# Mutations at the interface between a minibinder and a DUF6079 domain

The target was a bacterial DUF6079 domain-containing protein, possibly a single domain of it, and the binder was a helical design of 93 residues.

Target sequence: METAPFCPHCSFKPAAESSSTPAGAILEALDDELDRLLSEWTQTLLANLDDPTTKENLKLLKSQSRELVDNFLQNKALPDELDYDFIQALREVLSGLVKIEVKIDALKTALLKGGTPVTMEELKKRFDDHLSDLTKGKDLSKVRIVLE

Starting binder: GLLSELADDLFELRALSFSSIEGIQDGFKIIRRYLDAYSDDPDLKKLRKEFDAAEALLDAAADEISDEEIALAAAVLSKLPRALFIAAFRRNQ

Backbone model:
Amino acid sequence: METAPFCPHCSFKPAAESSSTPAGAILEALDDELDRLLSEWTQTLLANLDDPTTKENLKLLKSQSRELVDNFLQNKALPDELDYDFIQALREVLSGLVKIEVKIDALKTALLKGGTPVTMEELKKRFDDHLSDLTKGKDLSKVRIVLE
Amino acid sequence: GLLSELADDLFELRALSFSSIEGIQDGFKIIRRYLDAYSDDPDLKKLRKEFDAAEALLDAAADEISDEEIALAAAVLSKLPRALFIAAFRRNQ
């Protein structure tokens, strides 16, 4: 190709790098840098997700959100379209979640403390009050309750 | 925060047509906001320099941009949201 080493026969009409469009060259350089960054940073993100603490956080995601992160881990590539659900799932798993373990016996005790029989409305109130006590002072958007 | 703002602008970006120079220019303006927010990120320094040069050229010489160059710009705009998304995660970890 004309980009090969210069020869005397070709010197009169050197490859005209100045005749290639400046916009094309700039846009290609930007495209190449994006490819480099995407590859490098996707690998870093995958490595950060391959962490014992992050794997525990993954178990605390809602099933739909967990599937989105699992698909990313399996495909080793960001989805073509980044939507709110995917972004939120990654934020939750990487920023941390608050696990609150609730023993069934403790829940039973809390629900029975006011006596039975009980109306549906009072039972709901006892449940809500108990959850409020357990989650007091915590960011509810990050709380995940595990029954055991 | 920056991640939620990025998500909102990604939806705005999807509504643009990248078959014309005007749509390309609008796409670059949307992305400009994120690059300005990351102006202190050394890992983005080269990207920011090249983005600035591309945006300036598109603004100054829009009538001279070929269909092939519009297609290159569209390809760039399809990759930028993913790169900026990862940059935002790296910053907020």

The target's site was largely helical and nonpolar, running from P22 through L27, L30 and L34 to W41 and continuing to I87, L90 and L94. Acidic residues bordered it, as did the loop from L78 to L82. Binder helices 3 and 4 covered most of this surface. All structures and binding changes came from a computational model, and none was measured.

Each design was compared with the parent sequence, meaning the best one up to that point. Below, target residues are labelled as such, and all others belong to the binder.

## The patch around target W41

Design 1 combined D8S, away from the interface on helix 1, with R90I on helix 4, where the arginine had rested against target W41. Computed binding was essentially unchanged, and the parent sequence was kept. S8 stayed off the target, while I90 touched target W41 and T44. This contact apparently did not require a charge.

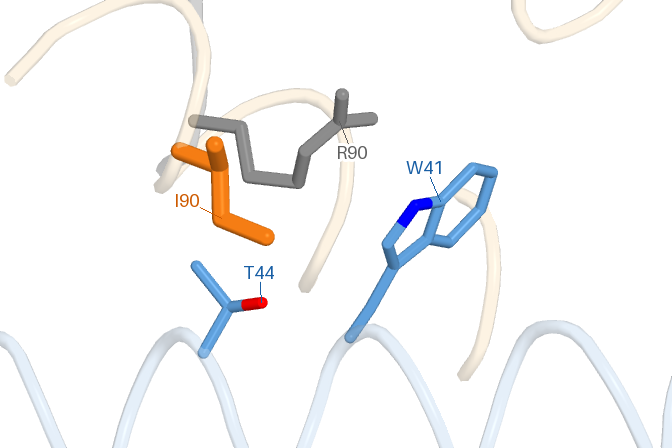
R90I beside target W41 and T44, with the old side chain gray, the new one orange and target residues blue. Dashes in these pictures mark polar contacts in a single prediction; a bond that most other predictions lack is treated as absent in the text.

In design 2, A87V and R90K replaced two helix 4 residues that lay against target W41. The result was about as good a predicted binder as the parent sequence, which stayed. V87 lost its contact and K90 only grazed the tryptophan, suggesting that neither original contact was essential.

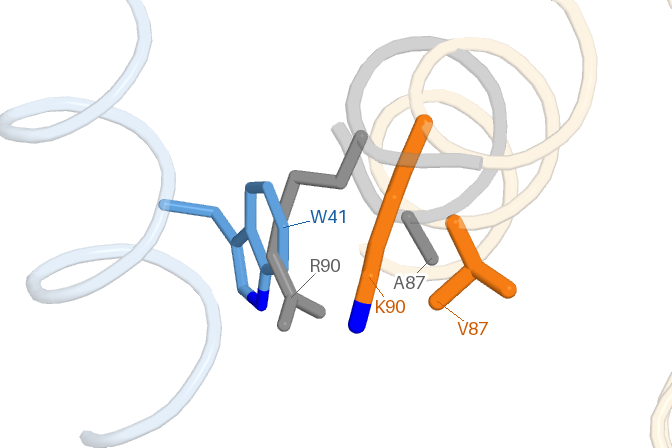
R90K and A87V with target W41.

## The binding faces of helices 3 and 4

Design 3 carried L47I and F89H. L47 had met target L30, L34 and L37, and F89 had met target L90, R91 and L94. Computed binding held level, and neither mutation was adopted. I47 kept the leucine contacts and added target E33, while H89 lay against target L45 and L94. Similar bulk at 47 and a ring at 89 probably preserved enough packing.

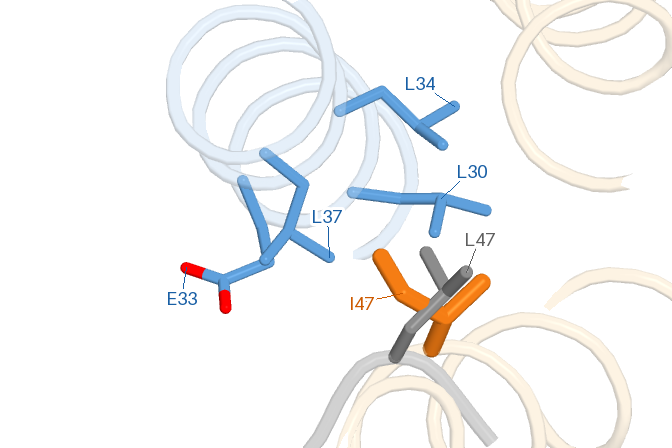
L47I among target L30, E33, L34 and L37.

Design 4 paired E50K with A73V. E50 had touched target A29 and L30, close to the like charge of target E33, and A73 had faced target L27. Computed binding went down sharply, and the design was dropped. No reliable arrangement of the complex emerged, although lysine might have been expected to complement target E33. Valine, branched close to the backbone, may have crowded the helix contact, but either mutation could have been responsible.

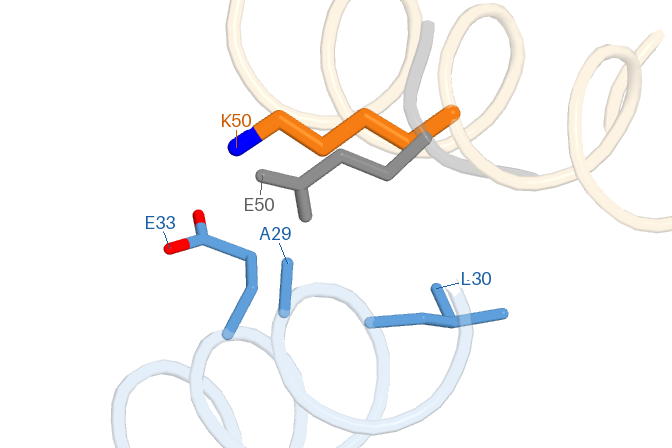
E50K laid onto the parent's pose, near target A29, L30 and E33.

Design 5 introduced I86A and F89Y. I86 had touched target W41, T42 and L78, and F89 target L90, R91 and L94. This was a far poorer predicted binder and was discarded. The model could not place it with confidence. Alanine removed nonpolar bulk and tyrosine brought a hydroxyl to a leucine-rich patch, and either could have weakened the packing.

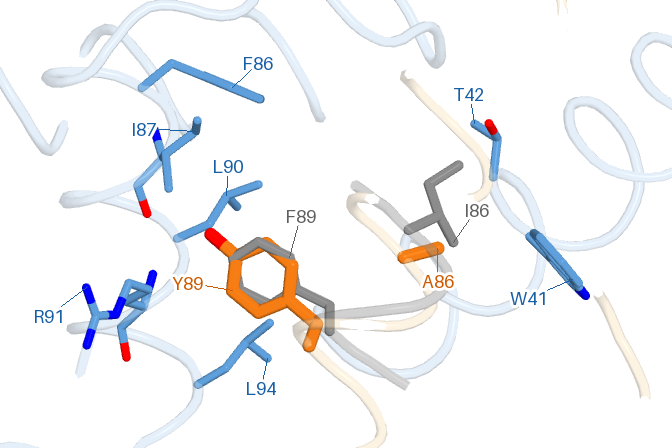
F89Y and I86A laid onto the parent's pose, with target W41, T42, F86, I87, L90, R91 and L94.

Design 6 made L44F and A54S on helix 3. L44 had contacted target W41, while A54 only brushed target I26, L27 and L30. Computed binding scarcely moved, so the parent sequence remained. Both new residues kept those contacts, probably because one was still large and nonpolar and the other still small.

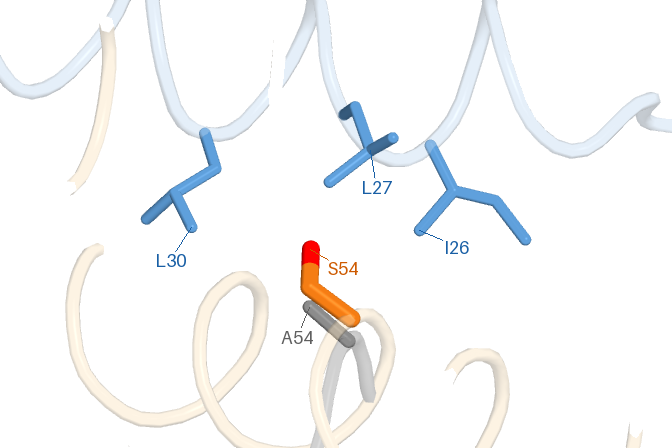
A54S facing target I26, L27 and L30.

In design 7, L47E replaced the leucine against target L30, L34 and L37, and E50D shortened the acid near target E33. Computed binding fell steeply, and the pair was rejected. The binder's position became uncertain. Burying a carboxylate among leucines on an already acidic helix was a likely cost, though E50D was not tested alone.

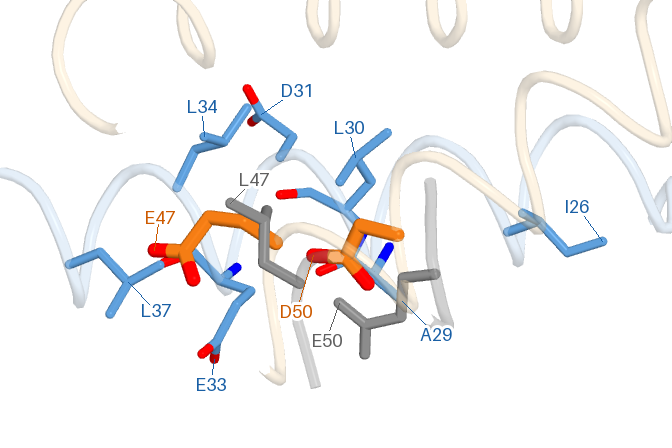
L47E and E50D laid onto the parent's pose, with target I26, A29, L30, D31, E33, L34 and L37.

Design 8 combined L44A, at the contact with target W41, and E50Q, beside target A29, L30 and E33. It was a poorer predicted binder and was not kept. No dependable model of the complex was obtained. Glutamine removed a like-charge pairing, but any benefit may have been outweighed by the loss of bulk at 44.

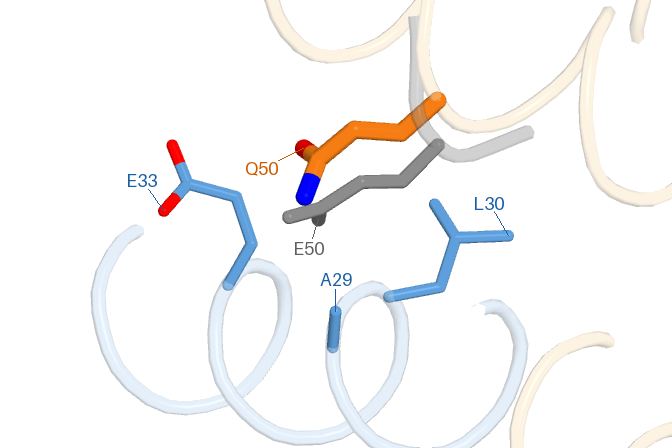
E50Q near target A29, L30 and E33.

## The borders of the nonpolar surface

Design 9 carried A53R and F85R. A53 had touched target I26, and F85 had nestled against target L82, I87 and L90. Computed binding went up substantially, and this became the parent sequence. R53 still met target I26. R85 gave up target I87 and L90 but lay along target L82 and hydrogen-bonded to its backbone, while R82 gained a backbone hydrogen bond to target P79. Arginine offers both a nonpolar stem and a hydrogen-bonding tip, and added positive charge probably suited the acidic target. The contributions of the two mutations could not be separated.

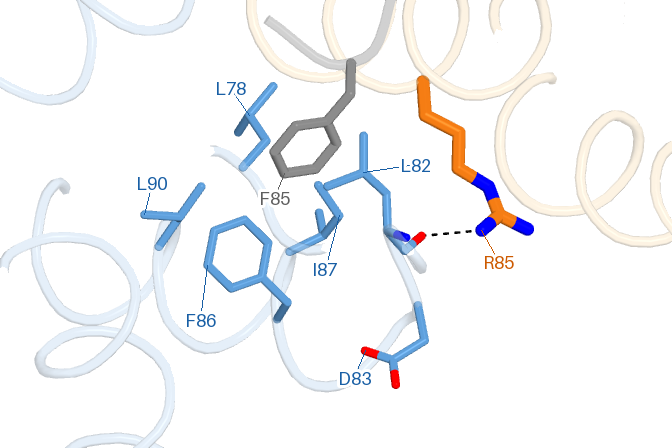
F85R with target L78, L82, D83, F86, I87 and L90.

Design 10 placed leucines on helix 4 through A73L, opposite target L27, and R90L, opposite target W41. Computed binding went down, and both were set aside. Each leucine kept the same partner, but nearby contacts rearranged, with L57 moving from target I26 to L27. As with valine, extra bulk at 73 may have disturbed the fit between helices.

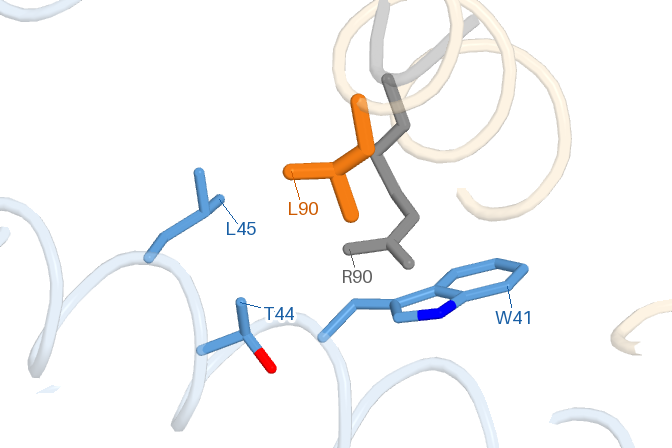
R90L with target W41, T44 and L45.

Design 11 combined A87W, at target W41, with Q93Y, where the terminal glutamine had skimmed target N48 and L94. The parent sequence stayed, as this was a poorer predicted binder. W87 still touched target W41, and Y93 lay against target R91, L94 and S95, with a hydrogen bond to that arginine. These added contacts did not explain the decline.

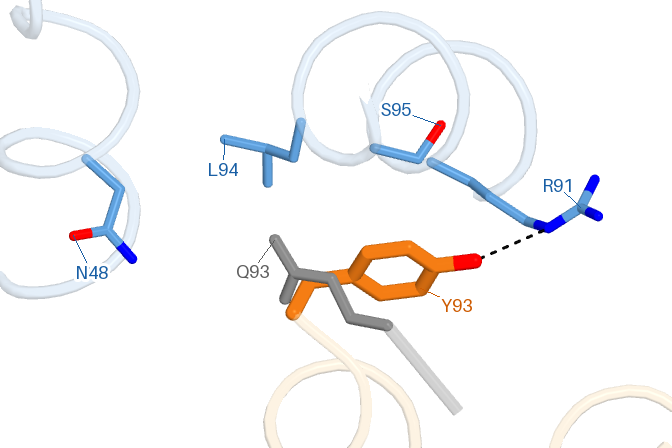
Q93Y with target N48, R91, L94 and S95.

Design 12 paired E50L, at target A29 and L30, with R90L, at target W41. Computed binding showed no clear change, and the design was not adopted. L50 kept its partners and also touched target E33, while L90 extended to target L45. Because design 10 shared R90L, the comparison pointed to A73L as the likelier cause of that earlier loss.

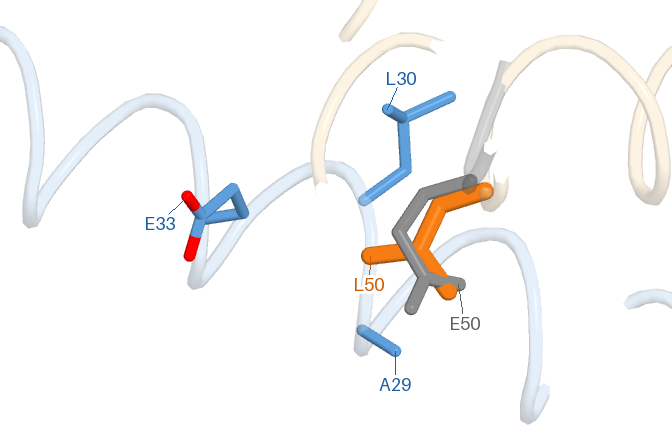
E50L beside target A29, L30 and E33.

Design 13 introduced K46R and I86G. K46 had touched target E33, and I86 now sat among target W41, L78 and L82. Computed binding dropped, leaving the parent sequence in place. R46 formed a salt bridge with target E33 but also approached the like charge of target R36. G86 retained only a faint contact with target W41. Glycine removed the side chain and tends to destabilize helices, so, as with alanine, lost packing at 86 was a plausible cause.

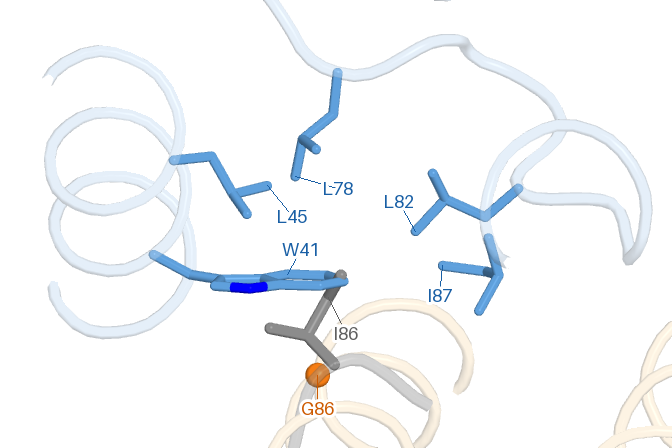
I86G with target W41, L45, L78, L82 and I87.

## Helix ends and outlying positions

Design 14 made L3A and D43P. L3 had by now only a marginal contact with target R91, and D43 lightly touched target L37 and W41. This was a better predicted binder and became the parent sequence. A3 left the interface, while P43 settled against target L37 and W41. Farther along helix 3, A54, L57 and L58 gained contacts with target I26, P22 and L27, respectively. Replacing an acid with a nonpolar ring, near the start of a helix where proline is tolerated, probably helped, although L3A may have contributed.

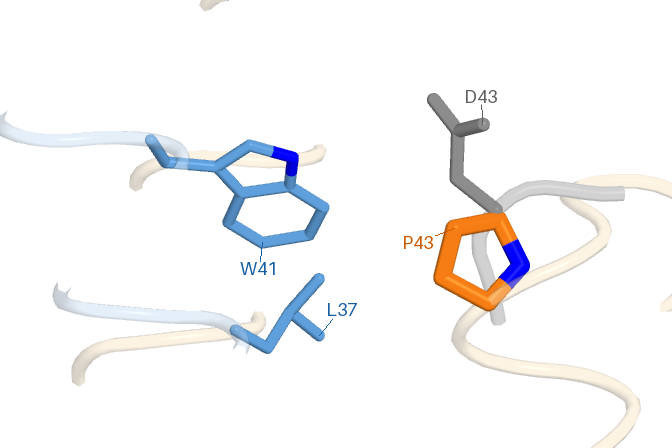
D43P against target L37 and W41.

Design 15 combined E68D, which lay off the interface, with F89A, whose ring had spanned target L45, I87, L90, R91 and L94. Computed binding went down, and the mutations were dropped. D68 remained clear of the target, and A89 reached only target I87. Losing the ring was the likely cause, consistent with the tolerance of histidine there.

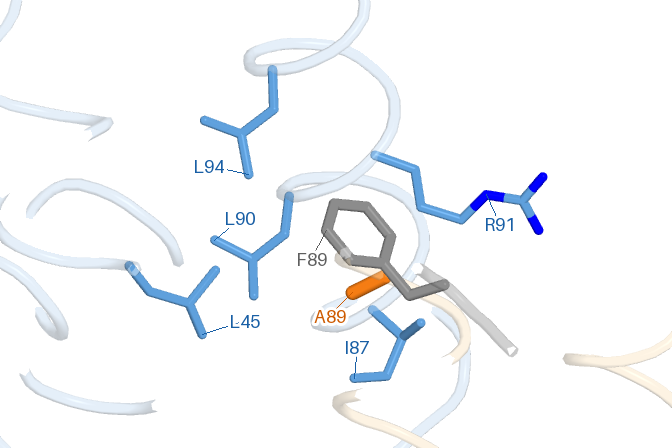
F89A with target L45, I87, L90, R91 and L94.

In design 16, D8R changed a residue away from the target, and L57T replaced the leucine against target P22 and A23. A poorer predicted binder resulted and was not retained. R8 made no lasting contact, T57 met target A23 and I26, and P43 lost target L37 and W41. The shorter, more polar threonine may have let helix 3 shift.

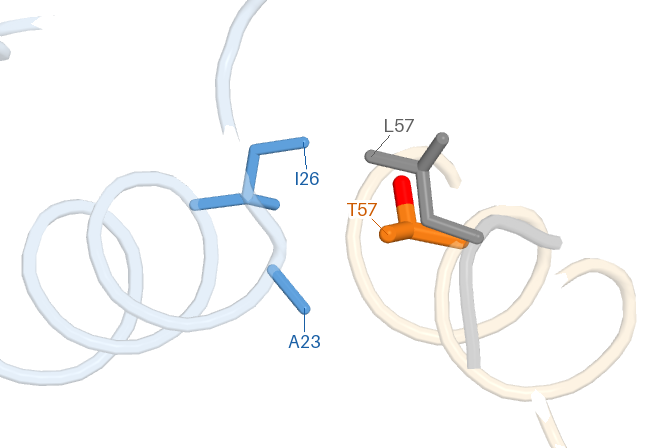
L57T with target A23 and I26, the old binder laid onto the new pose.

Design 17 carried S4D, outside the interface, and N92S, where the asparagine had brushed target R91. Computed binding stayed about the same, as did the parent sequence. D4 made no contact and S92 remained marginal, so both positions were probably too peripheral to matter much.

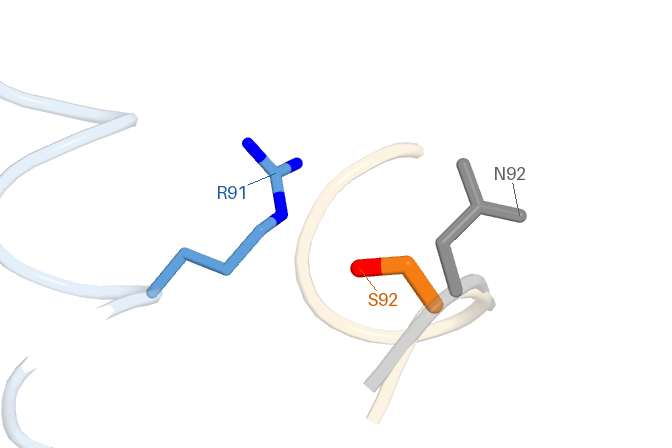
N92S near target R91.

Design 18 combined D8R, off the interface, with N92S, at the fringe near target R91. It was a comparable predicted binder and was not adopted. R8 again stayed clear, and S92 hydrogen-bonded to target R91 without evident benefit. The tolerance of D8R here implicated L57T in the decline of design 16.

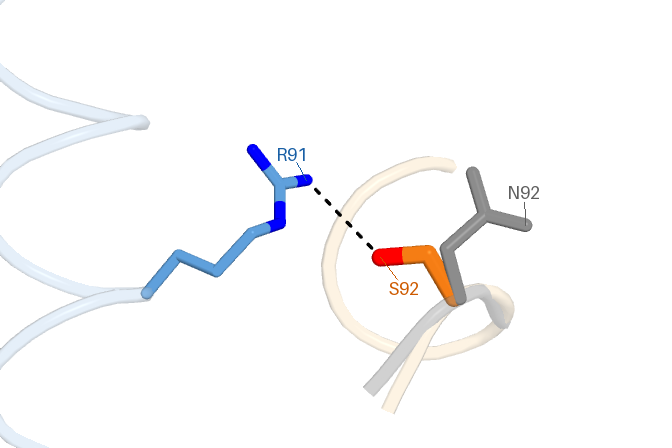
N92S with target R91.

## What the predictions favored

The best sequence was design 14, which carried L3A, D43P, A53R and F85R. It was a far better predicted binder than the start, with a confidently modelled interface.

Final binder: GLASELADDLFELRALSFSSIEGIQDGFKIIRRYLDAYSDDPPLKKLRKEFDRAEALLDAAADEISDEEIALAAAVLSKLPRALRIAAFRRNQ

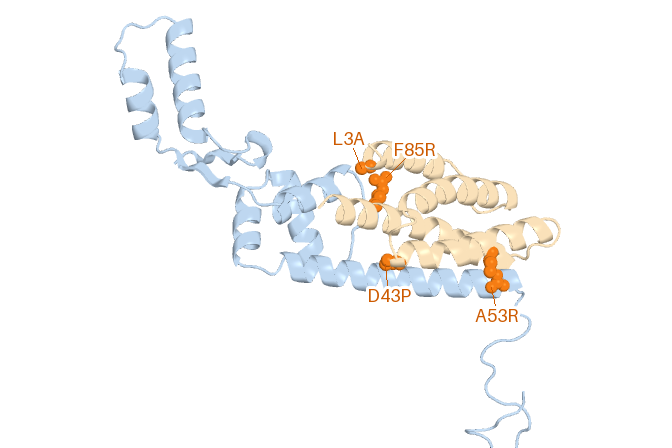
The final complex, with the target pale blue, the binder pale orange and side chains that differ from the start as orange spheres.

The predictions favored a nonpolar center with basic residues along its edges, though paired mutations made each assignment an inference. On helix 3, this meant proline at 43, a large nonpolar residue at 44, leucine or isoleucine at 47, and leucine at 57 against target P22 and A23. On helix 4, it meant a small alanine at 73 opposite target L27, isoleucine at 86 between target W41 and L82, and a ring such as phenylalanine at 89. The unmutated L72, V76 and L80 completed the nonpolar face.

At the edges, the favored arginines were R53 against target I26 and R85 at the backbone of target L82. R82 hydrogen-bonded to the same loop, R14 formed a salt bridge with target E81, and K79 paired with target D31 and D35. Positions 4, 8, 90 and 92 appeared permissive.

The predictions argued against an acid at 47, added bulk at 73, and smaller side chains such as alanine at 44, 86 or 89 and threonine at 57. They gave no support to merely removing the acid at 50 or adding contacts at the binder's C-terminus.